# Tuning a minibinder against an MgtC-like C-terminal domain

The starting design is a 92-residue minibinder directed at an MgtC-like C-terminal domain-containing protein from Gammaproteobacteria.

Target sequence: MPGAGDEEKRYVLRVTCLREHENAVRQLLLNIAQQQRFTLQGLQSAAADTADHLEICAQLISHKQHQKTLAQIMAQMGVQQNVTSVHWRVGEA

Starting design: MSEEEREELRRRAARVIERFLEEEADERDEEGDGELTLSQGQVLEVFRRLAQGEPVDREVFNPSAADPDRLPSLEEVDAYVDAVIARERAAQ

A model of the two together, with the target as the first chain:
């Protein structure tokens, strides 16, 4: 059986939110990534271009077919009122 | 209006959004360099259509149909969520 890490895909997820919501959004990301079996490689916050907003950048590693799971993460994050936008791209850690 | 009701409504909207994002993500991931953005404006349009009983289809995620650069206020988000919840209660 091929190992789980042999066909890994790496994604960068960027979530924009108000600064006051940082901890809630970080926790939501952690919960959803764990639930969807993504490996969270890194999680960083930085000031966004929009005033009083942060950009939370997550590096995710997926070990299996990922398009449905990524869409689930984006949809679950995007419907939260404390999330201003969600951006996904294929990336490298 | 309870937080539990708001969360259930978010789950309904998330399932609708997820369906369209799955198709878009598949196409972009196959190319190996894809990216995709989901903005609060697109999410608000989904809530608006659900509140008005309009179908939610692919055009909601078309950049020309929804302006992803426009950021709604938190008050606008709350208003659309409240409107959808009120519509759900009226349909009982």
């Amino acid at each position: 059986m091929p190992g789980a890490g042999d066909e890994e895909k790496r994604y960068v997820l960027r979530v924009t939110c108000l600064r006051e919501h940082e901890n809630a959004v970080r926790q939501l990301l952690l919960n959803i990534a764990q639930q969807q079996r993504f490996t969270l490689q890194g999680l960083q916050s930085a000031a966004a271009d929009t005033a009083d907003h942060l950009e939370i950048c997550a590096q995710l590693i997926s070990h299996k077919q990922h398009q449905k799971t990524l869409a689930q993460i984006m949809a679950q994050m995007g419907v939260q009122q404390n999330v201003t936008s969600v951006h996904w791209r294929v990336g490298e850690a | 209006m309870s937080e539990e009701e708001r969360e259930e409504l978010r789950r309904r909207a998330a399932r609708v959004i997820e369906r369209f994002l799955e198709e878009e993500a598949d196409e972009r991931d196959e190319e190996g360099d894809g990216e995709l953005t989901l903005s609060q404006g697109q999410v608000l349009e989904v809530f608006r259509r659900l509140a008005q009983g309009e179908p939610v289809d692919r055009e909601v995620f078309n950049p020309s149909a929804a302006d992803p650069d426009r950021l709604p206020s938190l008050e606008e988000v709350d208003a659309y969520v409240d409107a959808v919840i009120a519509r759900e209660r009226a349909a009982q």

The binder lays its first helix along the target helix running from Q67 to V79. Its short strand and flanking residues pair with the target strand from T84 to V90, through backbone hydrogen bonds made by binder G34, L36, L38 and Q40. The binder's third helix rests against target Q81.

All structures and binding effects here are computed predictions, not measurements. Each round modifies the current lead, the best design so far. Residues belong to the binder unless marked as the target's.

## Round 1: A25→M + L74→N

The sequence containing A25→M + L74→N is predicted to bind far more tightly, and becomes the current lead. A25, in the first helix, only grazes target Q67 and W88, whereas methionine reaches target L70, A71, M74 and W88. Meanwhile, N74 loosens leucine's contact with target Q81. Filling the hydrophobic space between the target's helix and strand probably explains the gain, although the replacements are not separated.

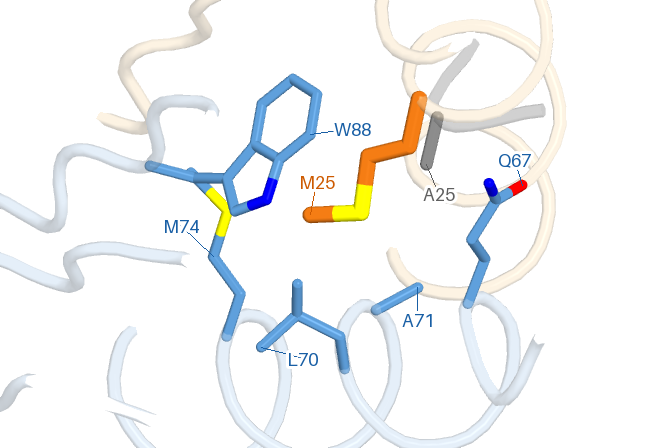
A25→M beside target Q67, L70, A71, M74 and W88, with the old side chain gray, the new one orange and target residues blue. Each close-up shows one of several predicted models, with close polar atoms joined by dashes; the text counts only contacts that most of the models share.

## Round 2: L36→M + L38→K

With L36→M + L38→K, the binder may well bind much less avidly, and the prediction finds no reliable pose. In the current lead, these strand leucines lie against target W88 and M74 respectively. Lysine would bring a charge into nonpolar surroundings, a plausible cost, though methionine may contribute.

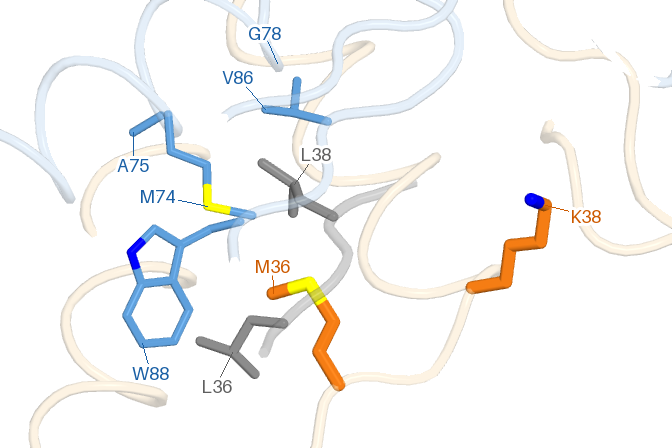
L36→M + L38→K overlaid on the earlier pose, near target M74, V86 and W88.

## Round 3: A14→G + L38→A

The complex bearing A14→G + L38→A is predicted to be far looser, with no dependable placement. A14 normally touches target A75 and V79. Glycine removes that methyl group and tends to destabilize helices, while alanine at 38 probably leaves a gap beside target M74.

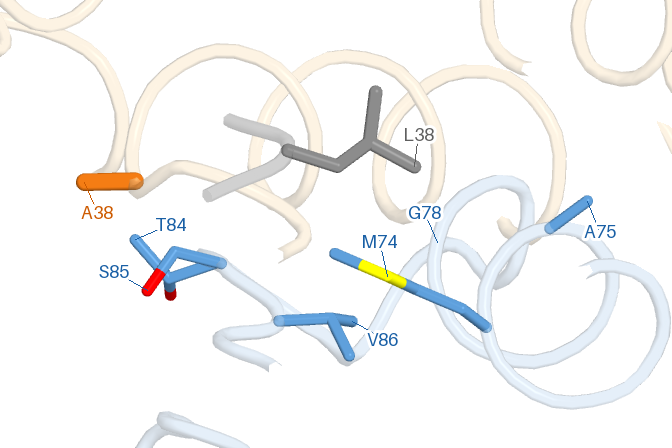
L38→A overlaid on the earlier pose, near target M74, A75, G78 and V86.

## Round 4: L21→A + L38→R

Swap in L21→A + L38→R and the modelled binder ends up much weaker, its position uncertain. L21 covers target A71, M74 and A75. Shortening it while putting a charge at 38 likely disrupts the hydrophobic patch around target M74 from both sides.

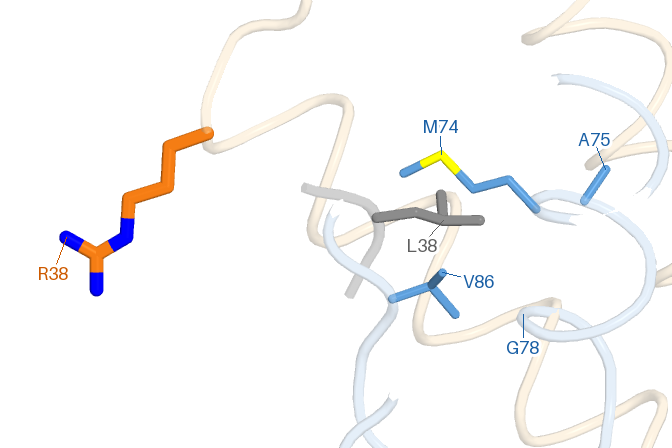
L38→R overlaid on the earlier pose, near target M74, A75, G78 and V86.

## Round 5: E18→R + D33→Q

The sequence containing E18→R + D33→Q is predicted to bind about as tightly, so the current lead stays. Arginine keeps glutamate's packing against target A71 and Q72 and adds a hydrogen bond to the latter. Loop position 33 stays clear of the target. Tolerance of a charge reversal suggests that charge matters little at 18.

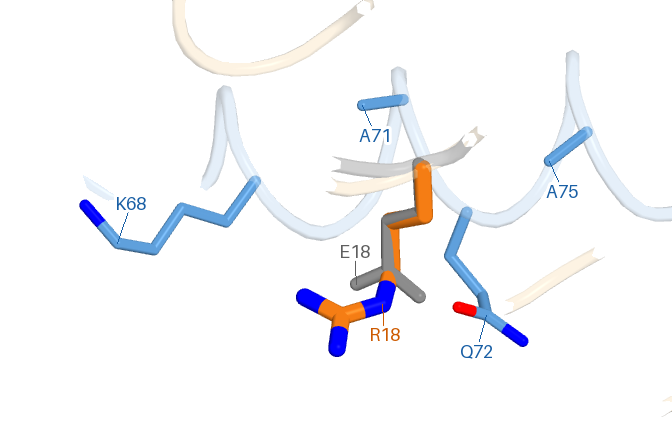
E18→R beside target K68, A71, Q72 and A75.

## Round 6: R10→H + L21→W

With R10→H + L21→W, the binder is expected to bind far less avidly, and no convincing pose emerges. R10 only brushes target V79 and Q81, while L21 sits directly against the target helix. Tryptophan may be too bulky there, though histidine's share is unknown.

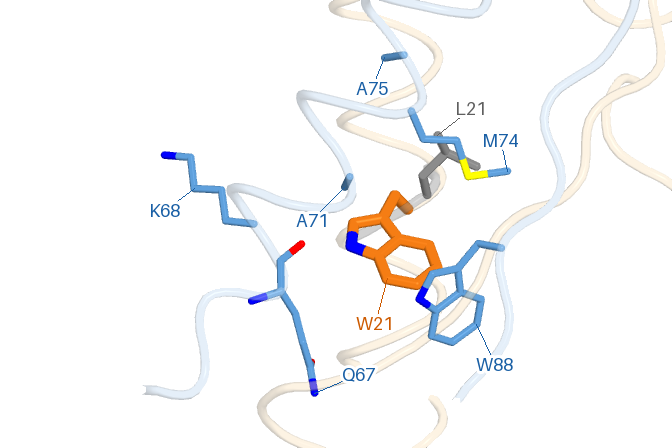
L21→W overlaid on the earlier pose, near target A71, M74, A75 and W88.

## Round 7: E22→Q + L38→A

The complex bearing E22→Q + L38→A is likely far looser, and cannot be modelled with confidence. Glutamine removes a negative charge beside target K68. Alanine at 38 is shared with round 3, making lost leucine packing the simpler explanation.

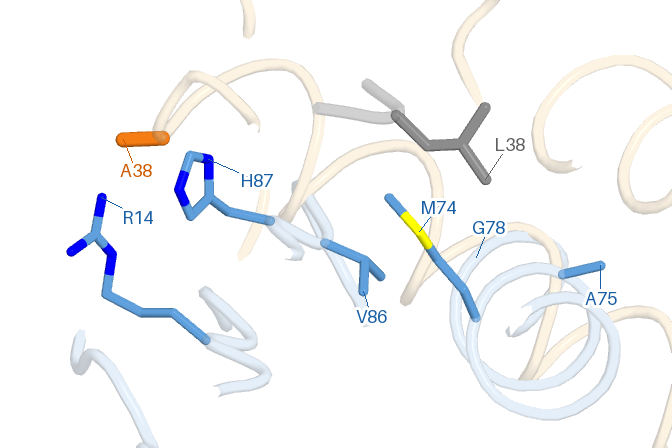
L38→A overlaid on the earlier pose, near target M74, A75, G78 and V86.

## Round 8: E18→S + D26→E + S39→T

Swap in E18→S + D26→E + S39→T and the result is a stronger predicted binder, which becomes the current lead. Serine trades packing on target A71 for a hydrogen bond to the backbone of target Q72; a short polar group may suit this close approach of helices. Position 26 still only skims target Q67, and 39 target T84 and S85. Threonine's preference for strands could also help, so the credit remains shared.

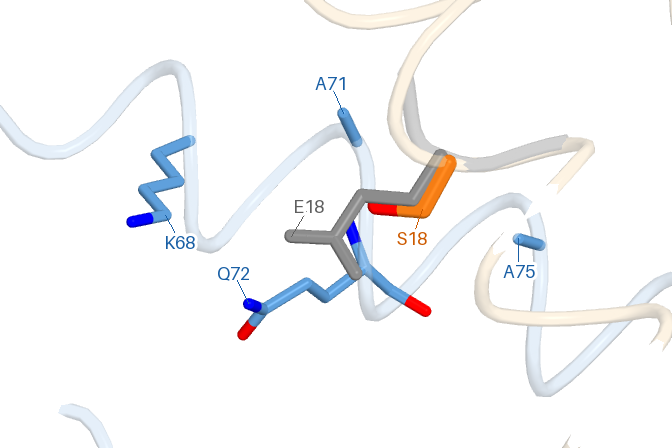
E18→S beside target K68, A71, Q72 and A75.

## Round 9: E22→Y + L38→N + Q40→A

The sequence containing E22→Y + L38→N + Q40→A is predicted to bind far more loosely. Tyrosine touches target Q67 as well as K68, and the backbone bonds to target V86 and T84 survive. However, N38 loses the packing on target M74, and A40 cannot reach the backbone of target Q81. Strand pairing alone appears insufficient.

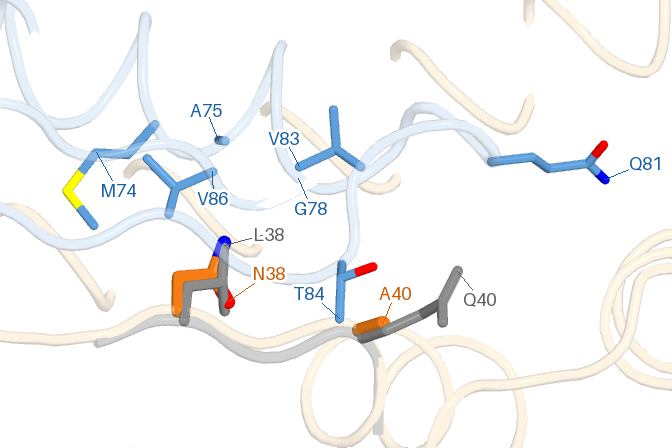
L38→N + Q40→A beside target M74, Q81, T84 and V86.

## Round 10: L9→A + E59→D

With L9→A + E59→D, the binder is predicted to bind more avidly, and this version becomes the current lead. Neither position, in the first helix and a loop respectively, contacts the target steadily. Elsewhere, R10 gains a hydrogen bond to the backbone of target V79, and A14 meets target Q76. The helix may settle differently, but direct contacts do not explain the gain.

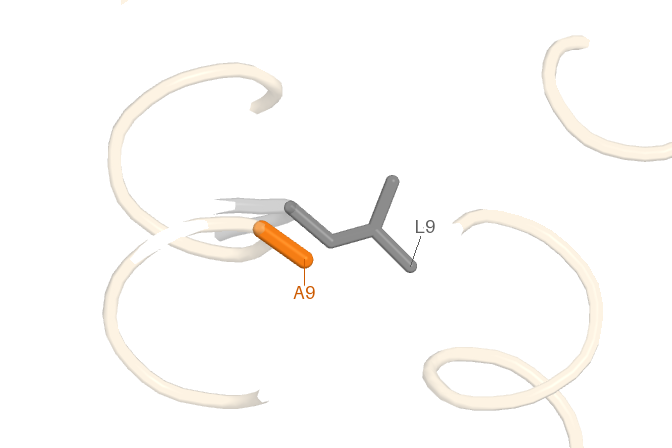
L9→A, with no target residue close enough to be drawn.

## Round 11: Q40→R + D69→R + L71→I

The complex bearing Q40→R + D69→R + L71→I is likely no tighter or looser, and is not carried forward. At the start of the second helix, R40 adds hydrogen bonds to the backbone of target Q80 and V83, while R10 loses its bond to target V79. I71 touches target T84 as leucine does, and position 69 makes no steady contact. Extra hydrogen bonds need not improve a design.

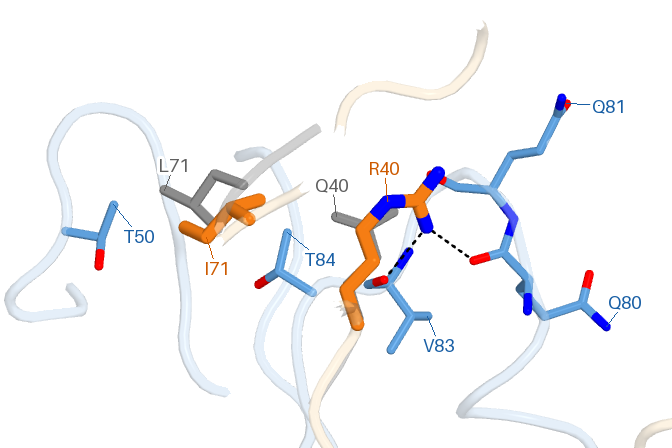
Q40→R + L71→I beside target Q80, Q81, V83 and T84.

## Round 12: G34→H + Q40→R + A86→E

Swap in G34→H + Q40→R + A86→E and predicted binding stays about the same. H34 adds packing on target V90, R40 adds packing on target Q81, and position 86 remains off the interface. Possibly offsetting this, R28 leaves target W88, and D29 loses its salt bridge to target K9 and hydrogen bond to target Y11.

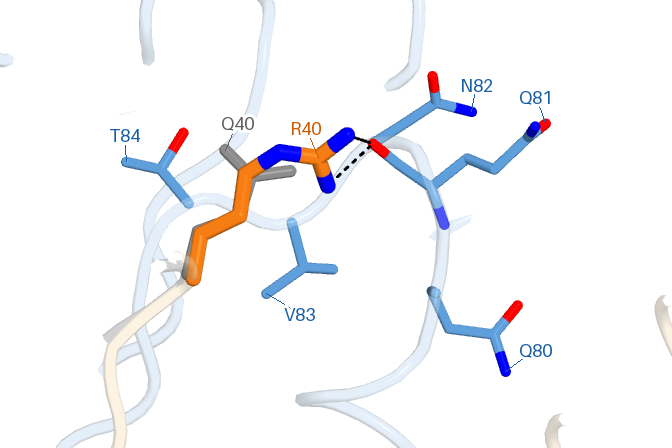
Q40→R beside target Q80, Q81, N82, V83 and T84.

## Round 13: G34→H + Q40→R

The sequence containing G34→H + Q40→R is predicted to bind with essentially unchanged tightness. The contact exchanges of round 12 recur, and T37 additionally packs against target H87. The comparison suggests that A86→E has little effect.

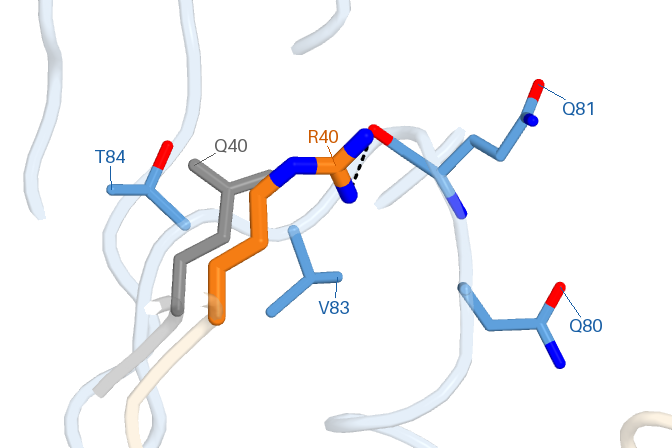
Q40→R beside target Q80, Q81, V83 and T84.

## Round 14: Q40→R + A65→N

With Q40→R + A65→N, the binder may well bind far less avidly. R40 bonds to the backbone of target Q80 instead of Q81, and its packing on target T84 disappears, as does R10's bond to target V79. Since arginine is tolerated in rounds 11 to 13, N65 may disturb its loop, despite making no steady target contact.

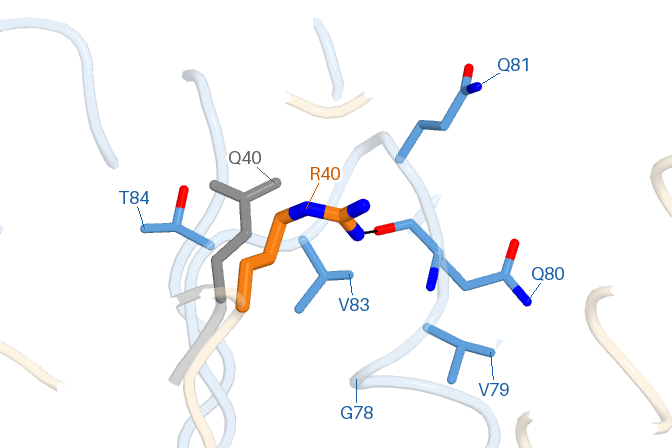
Q40→R beside target V79, Q80, Q81, V83 and T84.

## Round 15: F20→L + G34→H

The complex bearing F20→L + G34→H is likely much the same in strength, so the current lead stands. Position 20 is off the interface. Histidine again packs on target V90, while R28's contact with target W88 and D29's salt bridge disappear, and M25 shifts from target M74 toward Q67. These exchanges appear to balance.

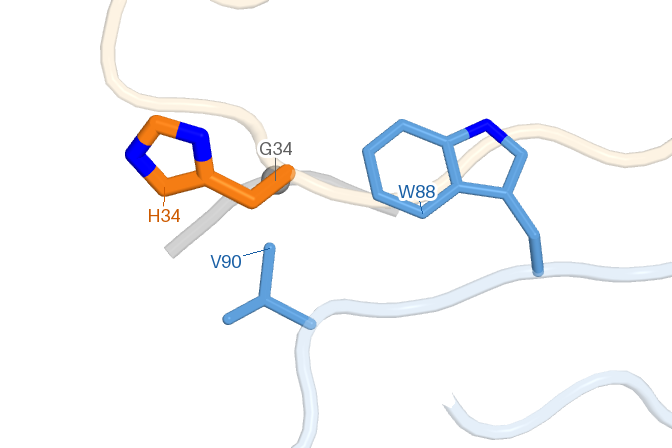
G34→H beside target W88 and V90.

## Round 16: M25→S + G34→A + N74→A

Swap in M25→S + G34→A + N74→A and the binder is predicted to end up much weaker. Serine retains contact with target W88 but abandons target L70, A71 and M74. A34 adds packing on target V90, and A74 draws back from target Q81. Since position 34 tolerates even histidine, emptying methionine's site is the likeliest cause, consistent with round 1.

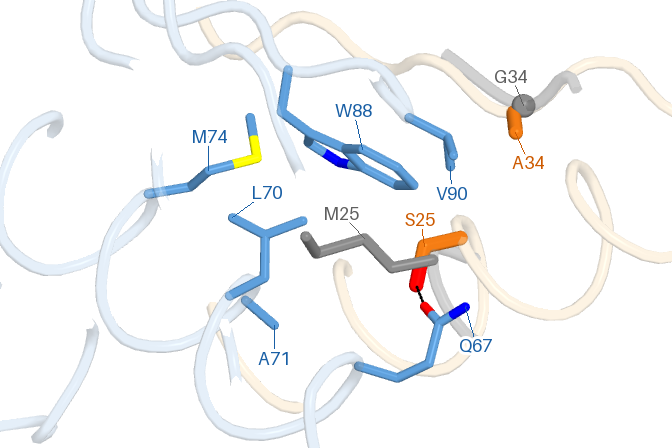
M25→S + G34→A beside target L70, A71, M74, W88 and V90.

## Round 17: Q40→R + S64→E

The sequence containing Q40→R + S64→E is predicted to bind much more loosely. As in round 14, R40 switches its hydrogen bond from target Q81 to Q80, and R10 loses its bond to target V79. Position 64 has no steady target contact, so an altered loop shape is a possible, unproven cause.

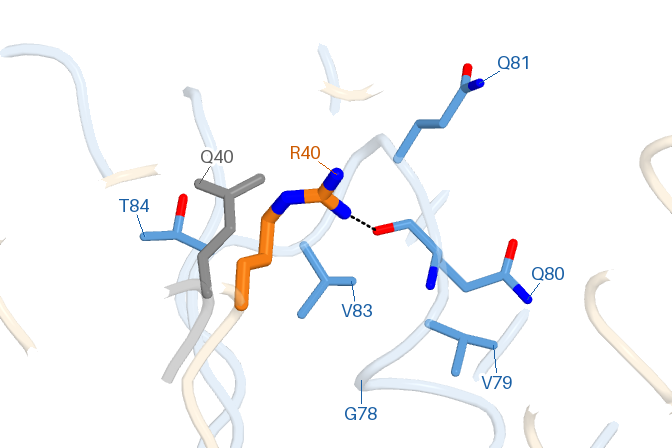
Q40→R beside target V79, Q80, Q81, V83 and T84.

## Round 18: M25→W + L38→Q

With M25→W + L38→Q, the binder is expected to bind far less avidly, and no trustworthy pose is found. Rigid tryptophan may not fit where flexible methionine nestles between target L70 and W88. Glutamine also makes position 38 polar, so either replacement could be responsible.

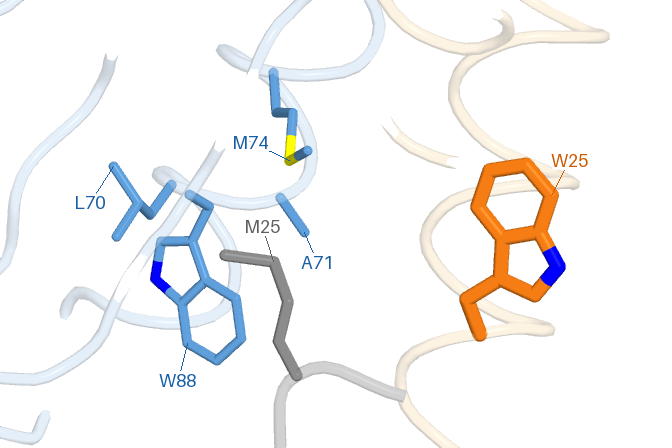
M25→W overlaid on the earlier pose, near target L70, A71, M74 and W88.

## Round 19: D29→A + R58→L + L71→I

The complex bearing D29→A + R58→L + L71→I is likely far looser. Alanine gives up the salt bridge to target K9, the hydrogen bonds to target Y11 and Q67, and most nearby packing. Further along the first helix, contacts with target M74 and V79 also fade. Position 58 is off the interface, and I71, tolerated in round 11, now only grazes target T84. Losing the aspartate is the likeliest cause, though it is not isolated.

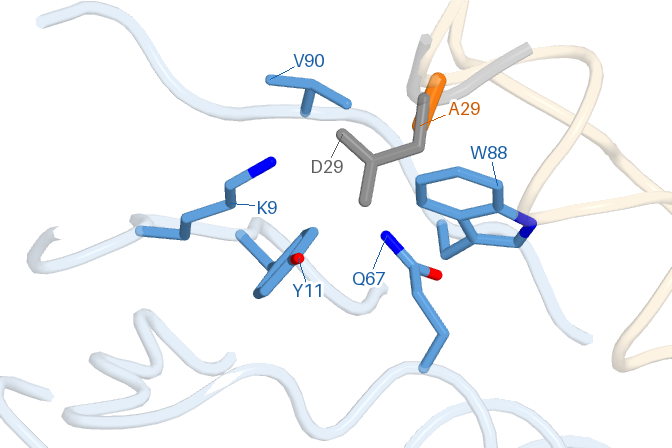
D29→A beside target K9, Y11, Q67, W88 and V90.

## The resulting design

The best design is that of round 10, carrying L9→A + E18→S + A25→M + D26→E + S39→T + E59→D + L74→N. Its interface is modelled confidently, and it is predicted to bind far more tightly than the start.

Final design: MSEEEREEARRRAARVISRFLEEEMEERDEEGDGELTLTQGQVLEVFRRLAQGEPVDRDVFNPSAADPDRLPSNEEVDAYVDAVIARERAAQ

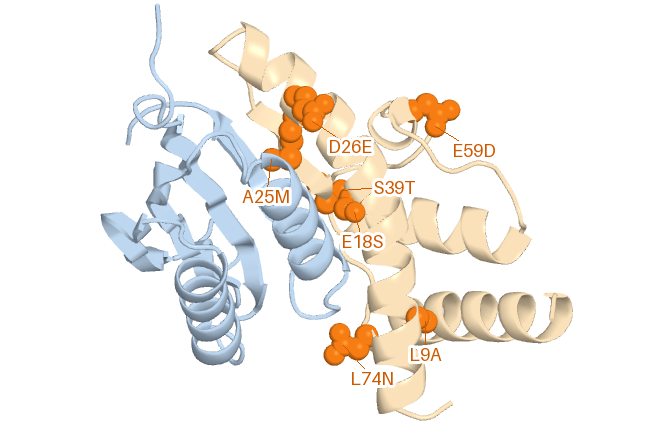
The whole final complex, with the target pale blue, the binder pale orange and side chains that differ from the start as orange spheres.

## What this target wants

The predictions favor medium-sized hydrophobic side chains around target A71, M74 and W88: methionine at binder position 25 and leucine at 21, 36 and 38. Every variant replacing L38 fares far worse, although always alongside other replacements. Variants that shrink 21 or 25, or put tryptophan there, also suffer. Alanine at 14 and serine at 18 suit the close approach to the target helix.

Around this core, the predictions favor backbone pairing with target T84 to V90, aspartate at 29 facing target K9, Y11 and Q67, and glutamine at 40 reaching target Q81. The salt bridge itself appears dispensable in some variants, and neither arginine at 40 nor histidine at 34 offers a net gain. The changes to avoid are charges or cavities in the hydrophobic patch, removal of the side chain at 29, and casual replacements at loop positions 64 and 65, which may matter without touching the target.